A tyrosine near the end of the target chain sat at the heart of this site, offering a binder both an aromatic ring to lean on and a backbone to pair with. The target was the OTU domain of putative OVARIAN TUMOR DOMAIN-containing deubiquitinating enzyme 8 from Arabidopsis thaliana.

Target sequence: MMKSDGNCQFRALADQLYQNSDCHELVRQEIVKQNMSLSTNSQWGDEVTLRVAADVYQVKIILITSIKLIPFMEFLPKSQKEPDKVIHMSYLAGIHFNSIYKK

Starting minibinder, 91 residues: DPNQLRVLLSSLSPKERKRMIRKLERIIKIYEKLAEANLYDENGDPSEDYLTYNYLKVILNFYKVNKDDKESYEIVIDSKKVGKKVEKLLQ

Backbone model:
């Protein structure tokens, strides 16, 4: 995998949230901080990370995948308020996460 | 990032969207075979055909999901070469 270091998900989130993929360590720290109260599971499923990010940042995340049977997923904050923002990400199954920008 | 290309996903009328979906389905079948023949390069990274195959599937699913969206989007592709190929295939 071209970017198999586990950072691609956090880089895509940082790009969407801060318009700066180099902020990925900050994003990772905030997600890990929140998630430590939930579980110590192995490296968090990609879905768990996105669910936590949706809560931490009060954003709706729409994930468009390369998977035929699961073409998209939505991650919503648990809050009943409308999310502050909607972000879009791509997921190439087994390969890579990245950004989709609304124009 | 100099290794990325943003590929335009234009808003499409319902008729244009159906045509794009059919076009993508045909192209994906071609790339499925190309990718199956060459999944990984000499470094163990996904080949350009395998990446193209997967990005085309994401784009297909994007258009299937975003039926009523009047907005245009850009998908980030982490290879200029793959991005240019995808861009050309979408034309």
């Amino acid at each position: 995998m071209m970017k198999s270091d586990g950072n691609c998900q956090f880089r895509a989130l940082a790009d969407q949230l801060y318009q700066n993929s180099d902020c990925h360590e900050l994003v990772r720290q905030e997600i890990v901080k929140q998630n430590m109260s939930l579980s110590t599971n192995s490296q968090w499923g990609d879905e768990v990370t996105l669910r936590v990010a949706a809560d931490v940042y009060q954003v709706k995340i729409i994930l468009i995948t390369s998977i035929k049977l699961i073409p998209f997923m939505e991650f919503l904050p648990k809050s009943q308020k409308e999310p502050d923002k909607v972000i879009h990400m791509s997921y190439l199954a087994g390969i890579h996460f990245n950004s989709i920008y609304k124009k | 990032d100099p290794n990325q290309l943003r590929v335009l996903l234009s808003s499409l009328s319902p008729k244009e969207r159906k045509r794009m979906i059919r076009k993508l389905e045909r192209i994906i079948k071609i790339y499925e075979k190309l990718a199956e023949a060459n999944l990984y390069d000499e470094n163990g990274d996904p080949s350009e055909d395998y990446l193209t195959y997967n990005y085309l599937k994401v784009i297909l699913n994007f258009y299937k999901v975003n039926k009523d969206d009047k907005e245009s989007y850009e998908i980030v592709i982490d290879s200029k070469k793959v991005g240019k190929k995808v861009e050309k295939l979408l034309q």

That tyrosine was the target's Tyr101. The binder's second strand ran alongside it, pairing with the backbone of target Ser99, Tyr101 and Lys103, while its second helix covered target Ile64, Ser66, Leu92 and their neighbours. All structures were computed, as was every verdict on whether binding rose, fell or held; nothing was measured. Each mutant was built on and compared with the baseline, the best design up to that point.

## Mutant 1: N54A

N54A, in the binder's second helix, reduced predicted binding. Asn54 had hydrogen-bonded to target Ser66 and rested against both it and Leu92. Alanine, with only a methyl group, kept just the Leu92 contact. Losing a polar side chain here may have been the cost, and the starting design remained the baseline.

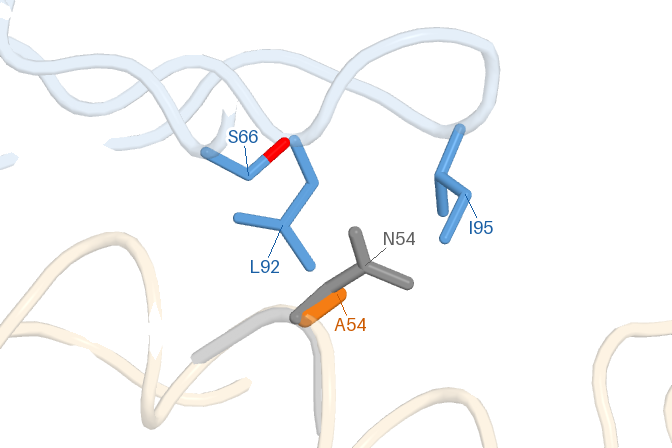
N54A beside target Ser66, Leu92 and Ile95, with the old side chain gray, the new one orange and target residues blue. In every panel, a dashed line is a polar contact in that particular model; the description keeps to bonds found in a majority of the models.

## Mutant 2: P46Y, N54Q, S72D

Together, P46Y, N54Q and S72D left predicted binding essentially unchanged. In the binder's loops, Tyr46 held on to target Ile95 but not Met1, and Asp72 preserved the backbone bond to target Lys103. Gln54, a longer amide than asparagine, still hydrogen-bonded to target Ser66. None was carried forward.

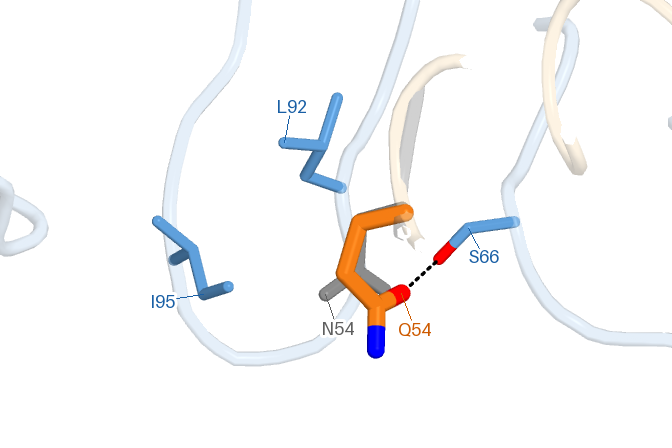
N54Q with target Ser66, Leu92 and Ile95.

## Mutant 3: K57L, N61D, E74W, V76S

The combination of K57L, N61D, E74W and V76S was expected to reduce affinity and was dropped. On the helix, Leu57 reached target Lys68, but Asp61 lost asparagine's hydrogen bond to the backbone of target Thr65. On the strand, Trp74 exchanged a salt bridge with target Lys103 for contact with Tyr101, and Ser76 gave up valine's packing against target Asn98, Ser99 and Tyr101. Any of these losses could have contributed.

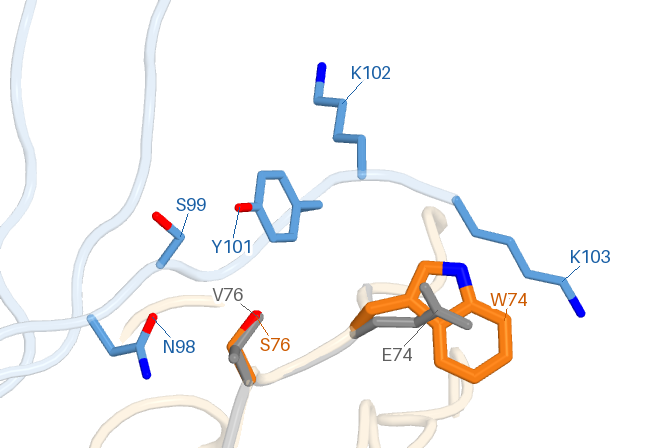
E74W and V76S near target Asn98, Ser99, Tyr101 and Lys103, with the old binder laid onto the new pose.

## Mutant 4: N54S

With N54S, the binder was more likely to bind, by the model, and this became the baseline. Like alanine, serine lost the hydrogen bond to target Ser66 and stayed against Leu92, so that bond cannot explain their opposite outcomes. A small polar group may suit this spot better than a methyl, though the contacts did not settle it.

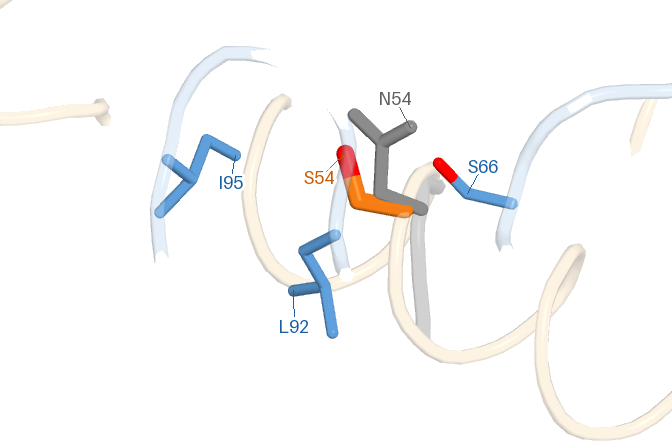
N54S with target Ser66, Leu92 and Ile95.

## Mutant 5: D1S, D45E, S54E

D1S, D45E and S54E were predicted to be tolerated, without a gain. The longer Glu54 restored a hydrogen bond to target Ser66, and Glu45 reached from its loop to target Lys3. Binder position 1 had no lasting contact either way. Despite the added contacts, the baseline kept Ser54.

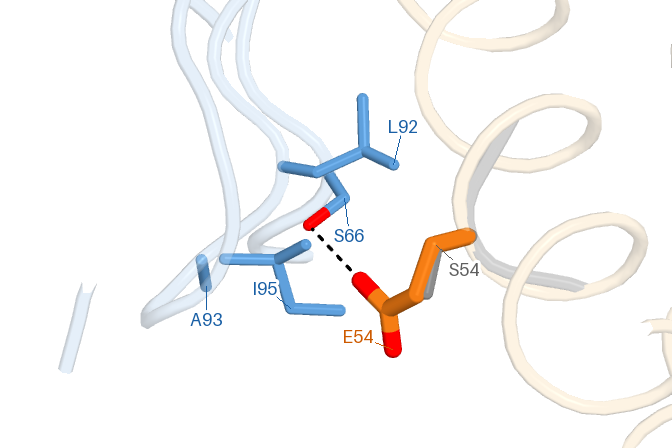
S54E near target Ser66, Leu92, Ala93 and Ile95, with the old binder overlaid on the new pose.

## Mutant 6: S54E, N66M, S72D

Predicted binding improved with S54E, N66M and S72D, and all three entered the baseline. Glu54 hydrogen-bonded to target Ser66 and lay against Leu92 and Ile95. In the binder's loop, Met66 only grazed target His88, while Asp72 held target Lys103 as serine had. An acid near that lysine may be favourable, but S54E and S72D had each appeared in a neutral mutant, so no single mutation could take the credit.

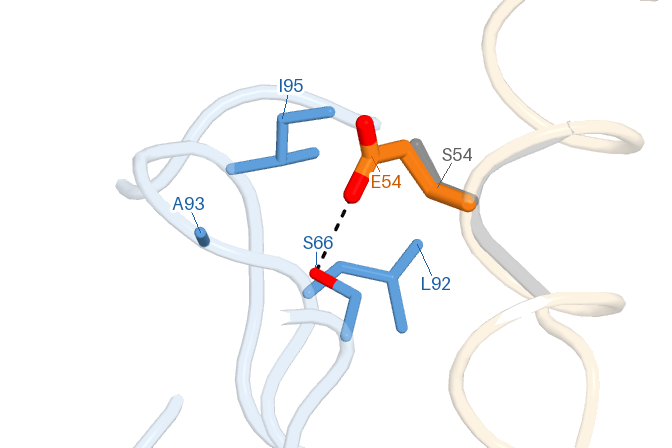
S54E among target Ser66, Leu92, Ala93 and Ile95, with the old binder superimposed on the new pose.

## Mutant 7: E54N, N61R, V65F, E74Y

E54N, N61R, V65F and E74Y were predicted to be severely damaging and were discarded. Asn54 still bonded to target Ser66, and Arg61 to the target backbone. However, Phe65 lost valine's contact with target Ile64, binder Val58 came away from target Ile64 and Thr65, and Tyr74 forfeited the salt bridge to target Lys103. The bulkier side chains may have kept the helix from seating closely.

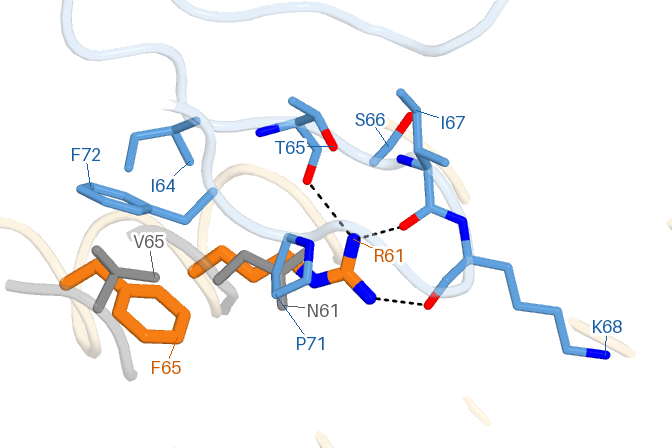
N61R and V65F with target Ile64 through Lys68, Pro71 and Phe72.

## Mutant 8: L51M, F62Y, Y73E, E74D

L51M, F62Y, Y73E and E74D made the design far less likely to bind, by the model, so the baseline stood. The mutant could not be placed reliably on the target, leaving its contacts unknown. Previously, binder Leu51 had touched target Met2, Phe62 had met target Ile64, and Glu74 had paired with target Lys103. Binder Tyr73 had spanned target His88, Ile100, Tyr101 and Lys102, making the exchange of its ring for an acid a plausible but unproven cause.

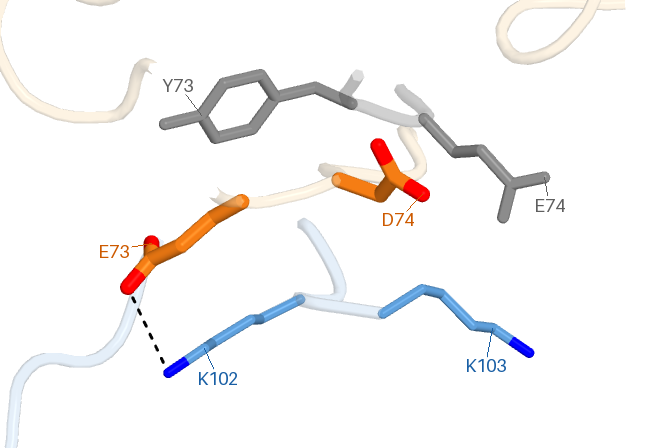
Y73E and E74D near target Lys102 and Lys103, with the old binder laid onto the new pose.

## Mutant 9: I27L, D45E, E48D

Expected affinity held steady with I27L, D45E and E48D, which were not adopted. These conservative swaps lay in the binder's first helix, a loop and the second helix, respectively. None of the positions engaged the target consistently before or after, which probably explains the indifference.

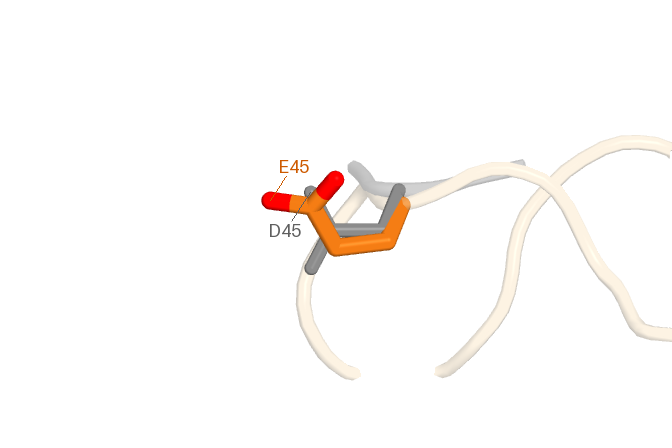
D45E, with the old binder overlaid on the new pose and no target residue close enough to draw.

## Mutant 10: D1S, D45E, E48D, E71S

D1S, D45E, E48D and E71S were predicted to be slightly advantageous and joined the baseline. Glu45 now touched target Met1, and Ser71, in the loop before the second strand, rested against target Lys102 as glutamate had. Binder Ser1 and Asp48 found no stable partner. The contacts offered no clear reason for the small gain.

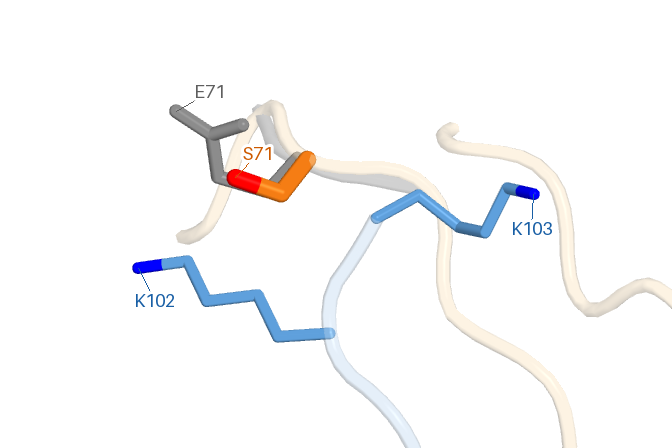
E71S with target Lys102 and Lys103.

## Mutant 11: D72E, E74Y, V76W

D72E, E74Y and V76W made no appreciable difference to predicted binding and were left behind. Tyr74 lost the salt bridge to target Lys103, but Glu72 formed one, perhaps compensating. Trp76 kept the backbone pairing with target Ser99, packed against Ser99 and Tyr101, and hydrogen-bonded to the latter. This part of the binder strand apparently had room for a large ring.

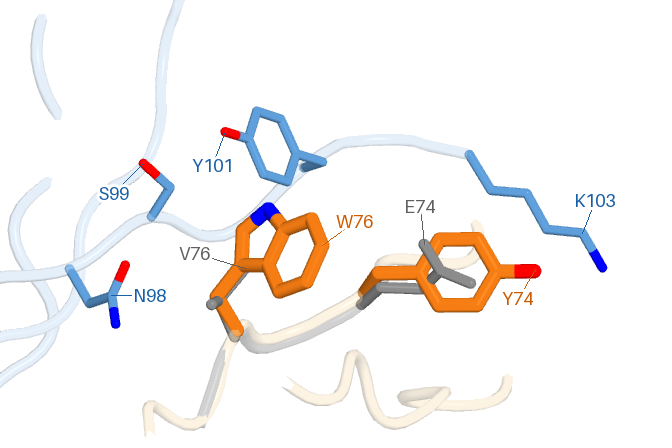
V76W and E74Y with target Asn98, Ser99, Tyr101 and Lys103.

## Mutant 12: N61W, E74D, I75L

Predicted binding was reduced by N61W, E74D and I75L, and the baseline stayed. Asp74 retained the salt bridge to target Lys103, and Leu75 still met target Ile100. The helix changed more: Trp61 lost asparagine's hydrogen bonds to the backbone of target Thr65 and Ile67, and binder Val58 again left target Ile64 and Thr65. As with arginine, bulk at position 61 may have interfered, although neither was tested alone.

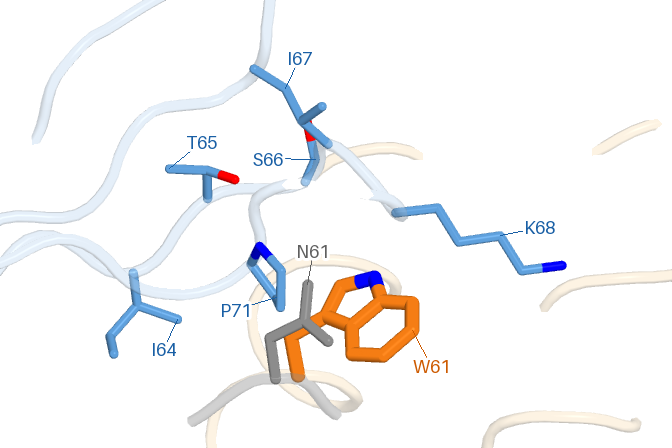
N61W with target Ile64 through Lys68 and Pro71.

## Mutant 13: K57N

On its own, K57N was predicted to be tolerated, with no gain to carry forward. This helix position lay against target Ser66 as either lysine or asparagine, suggesting that the contact needed neither a long side chain nor a positive charge.

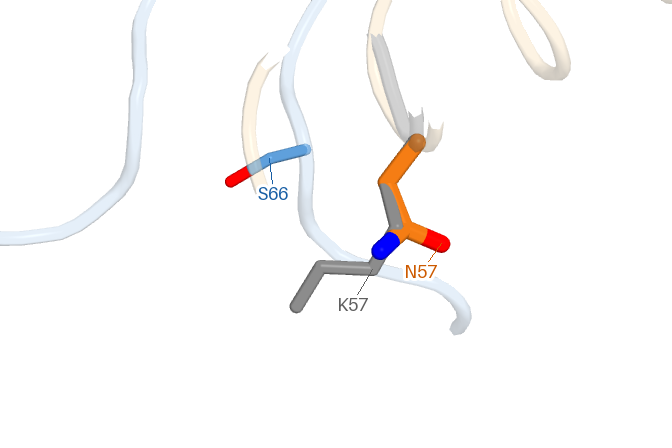
K57N beside target Ser66.

## Mutant 14: E54V, Y73R, E74I

E54V, Y73R and E74I were expected to reduce affinity sharply and were not kept. Val54 could not hydrogen-bond to target Ser66, nor could Ile74 form a salt bridge with target Lys103. Arg73 hydrogen-bonded to target His88 but lost tyrosine's packing against His88 and Tyr101. Earlier mutants had managed without the polar bonds at binder position 54 or 74, which pointed tentatively to the missing ring.

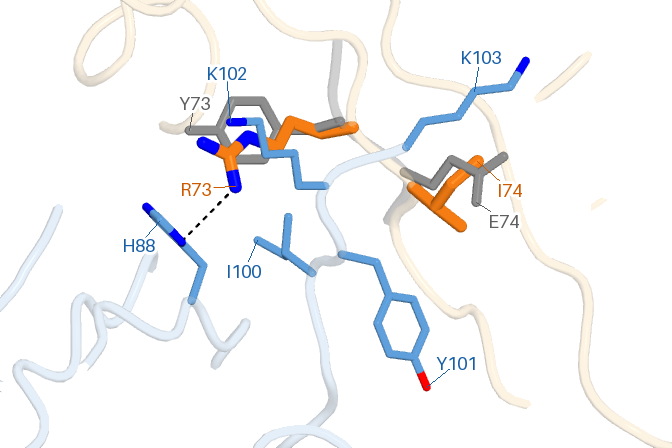
Y73R and E74I with target His88 and Ile100 through Lys103.

## Mutant 15: I27L, K85R, V86I

With I27L, K85R and V86I, the design was about as likely to bind as before, by the model, and the baseline was retained. These positions in the binder's first and third helices had no persistent target contact, and each swap preserved the side chain's chemical character.

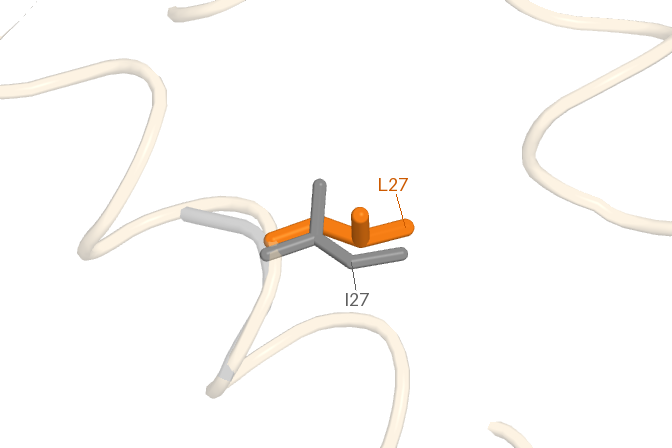
I27L, with no target residue near enough to draw.

## Mutant 16: Y73W

Y73W left predicted binding about the same, so tyrosine stayed. Tryptophan covered the same target residues, His88, Ile100, Tyr101 and Lys102, although neighbouring binder Ile75 lost touch with target Ile100. A broad aromatic face therefore seemed more relevant than tyrosine's hydroxyl.

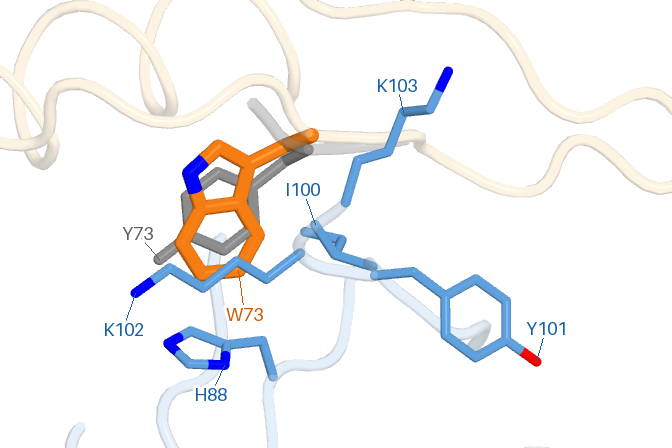
Y73W with target His88 and Ile100 through Lys103.

## What this target wants from a binder

The best design overall was mutant 10, whose predicted binding was greatly improved over the start. It carried D1S, D45E, E48D, N54E, N66M, E71S and S72D, and its interface was modelled with confidence.

Final sequence: SPNQLRVLLSSLSPKERKRMIRKLERIIKIYEKLAEANLYDENGEPSDDYLTYEYLKVILNFYKVMKDDKSDYEIVIDSKKVGKKVEKLLQ

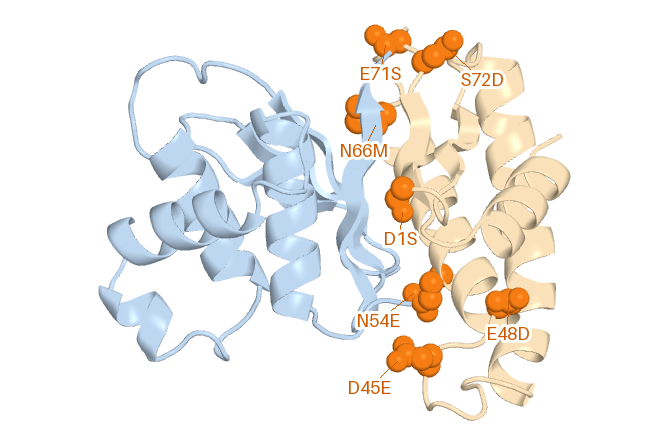
The final complex, with the target pale blue, the binder pale orange and side chains that differ from the start as orange spheres.

The predictions favoured a binder strand paired with the backbone of target Ser99, Tyr101 and Lys103. They preferred tyrosine or tryptophan at binder position 73; both mutants with a charged residue there fared far worse, though each carried other mutations. Valine or tryptophan at 76 supplied packing that serine lacked. An acid at 74 or 72 formed a salt bridge to target Lys103, and every mutant without that bridge did worse.

On the binder helix, the predictions favoured compact residues: Val58 and Val65 against target Ile64, and Asn61 bonding to the target backbone. Mutants with aspartate, arginine or tryptophan at 61, or phenylalanine at 65, all lost ground, again in combination. Position 54 did best with serine or glutamate, while mutants with nonpolar residues there declined. Conservative swaps away from the interface offered little, so the computed results argued for protecting the strand's aromatic anchor and salt bridge and avoiding extra bulk at binder positions 61 and 65.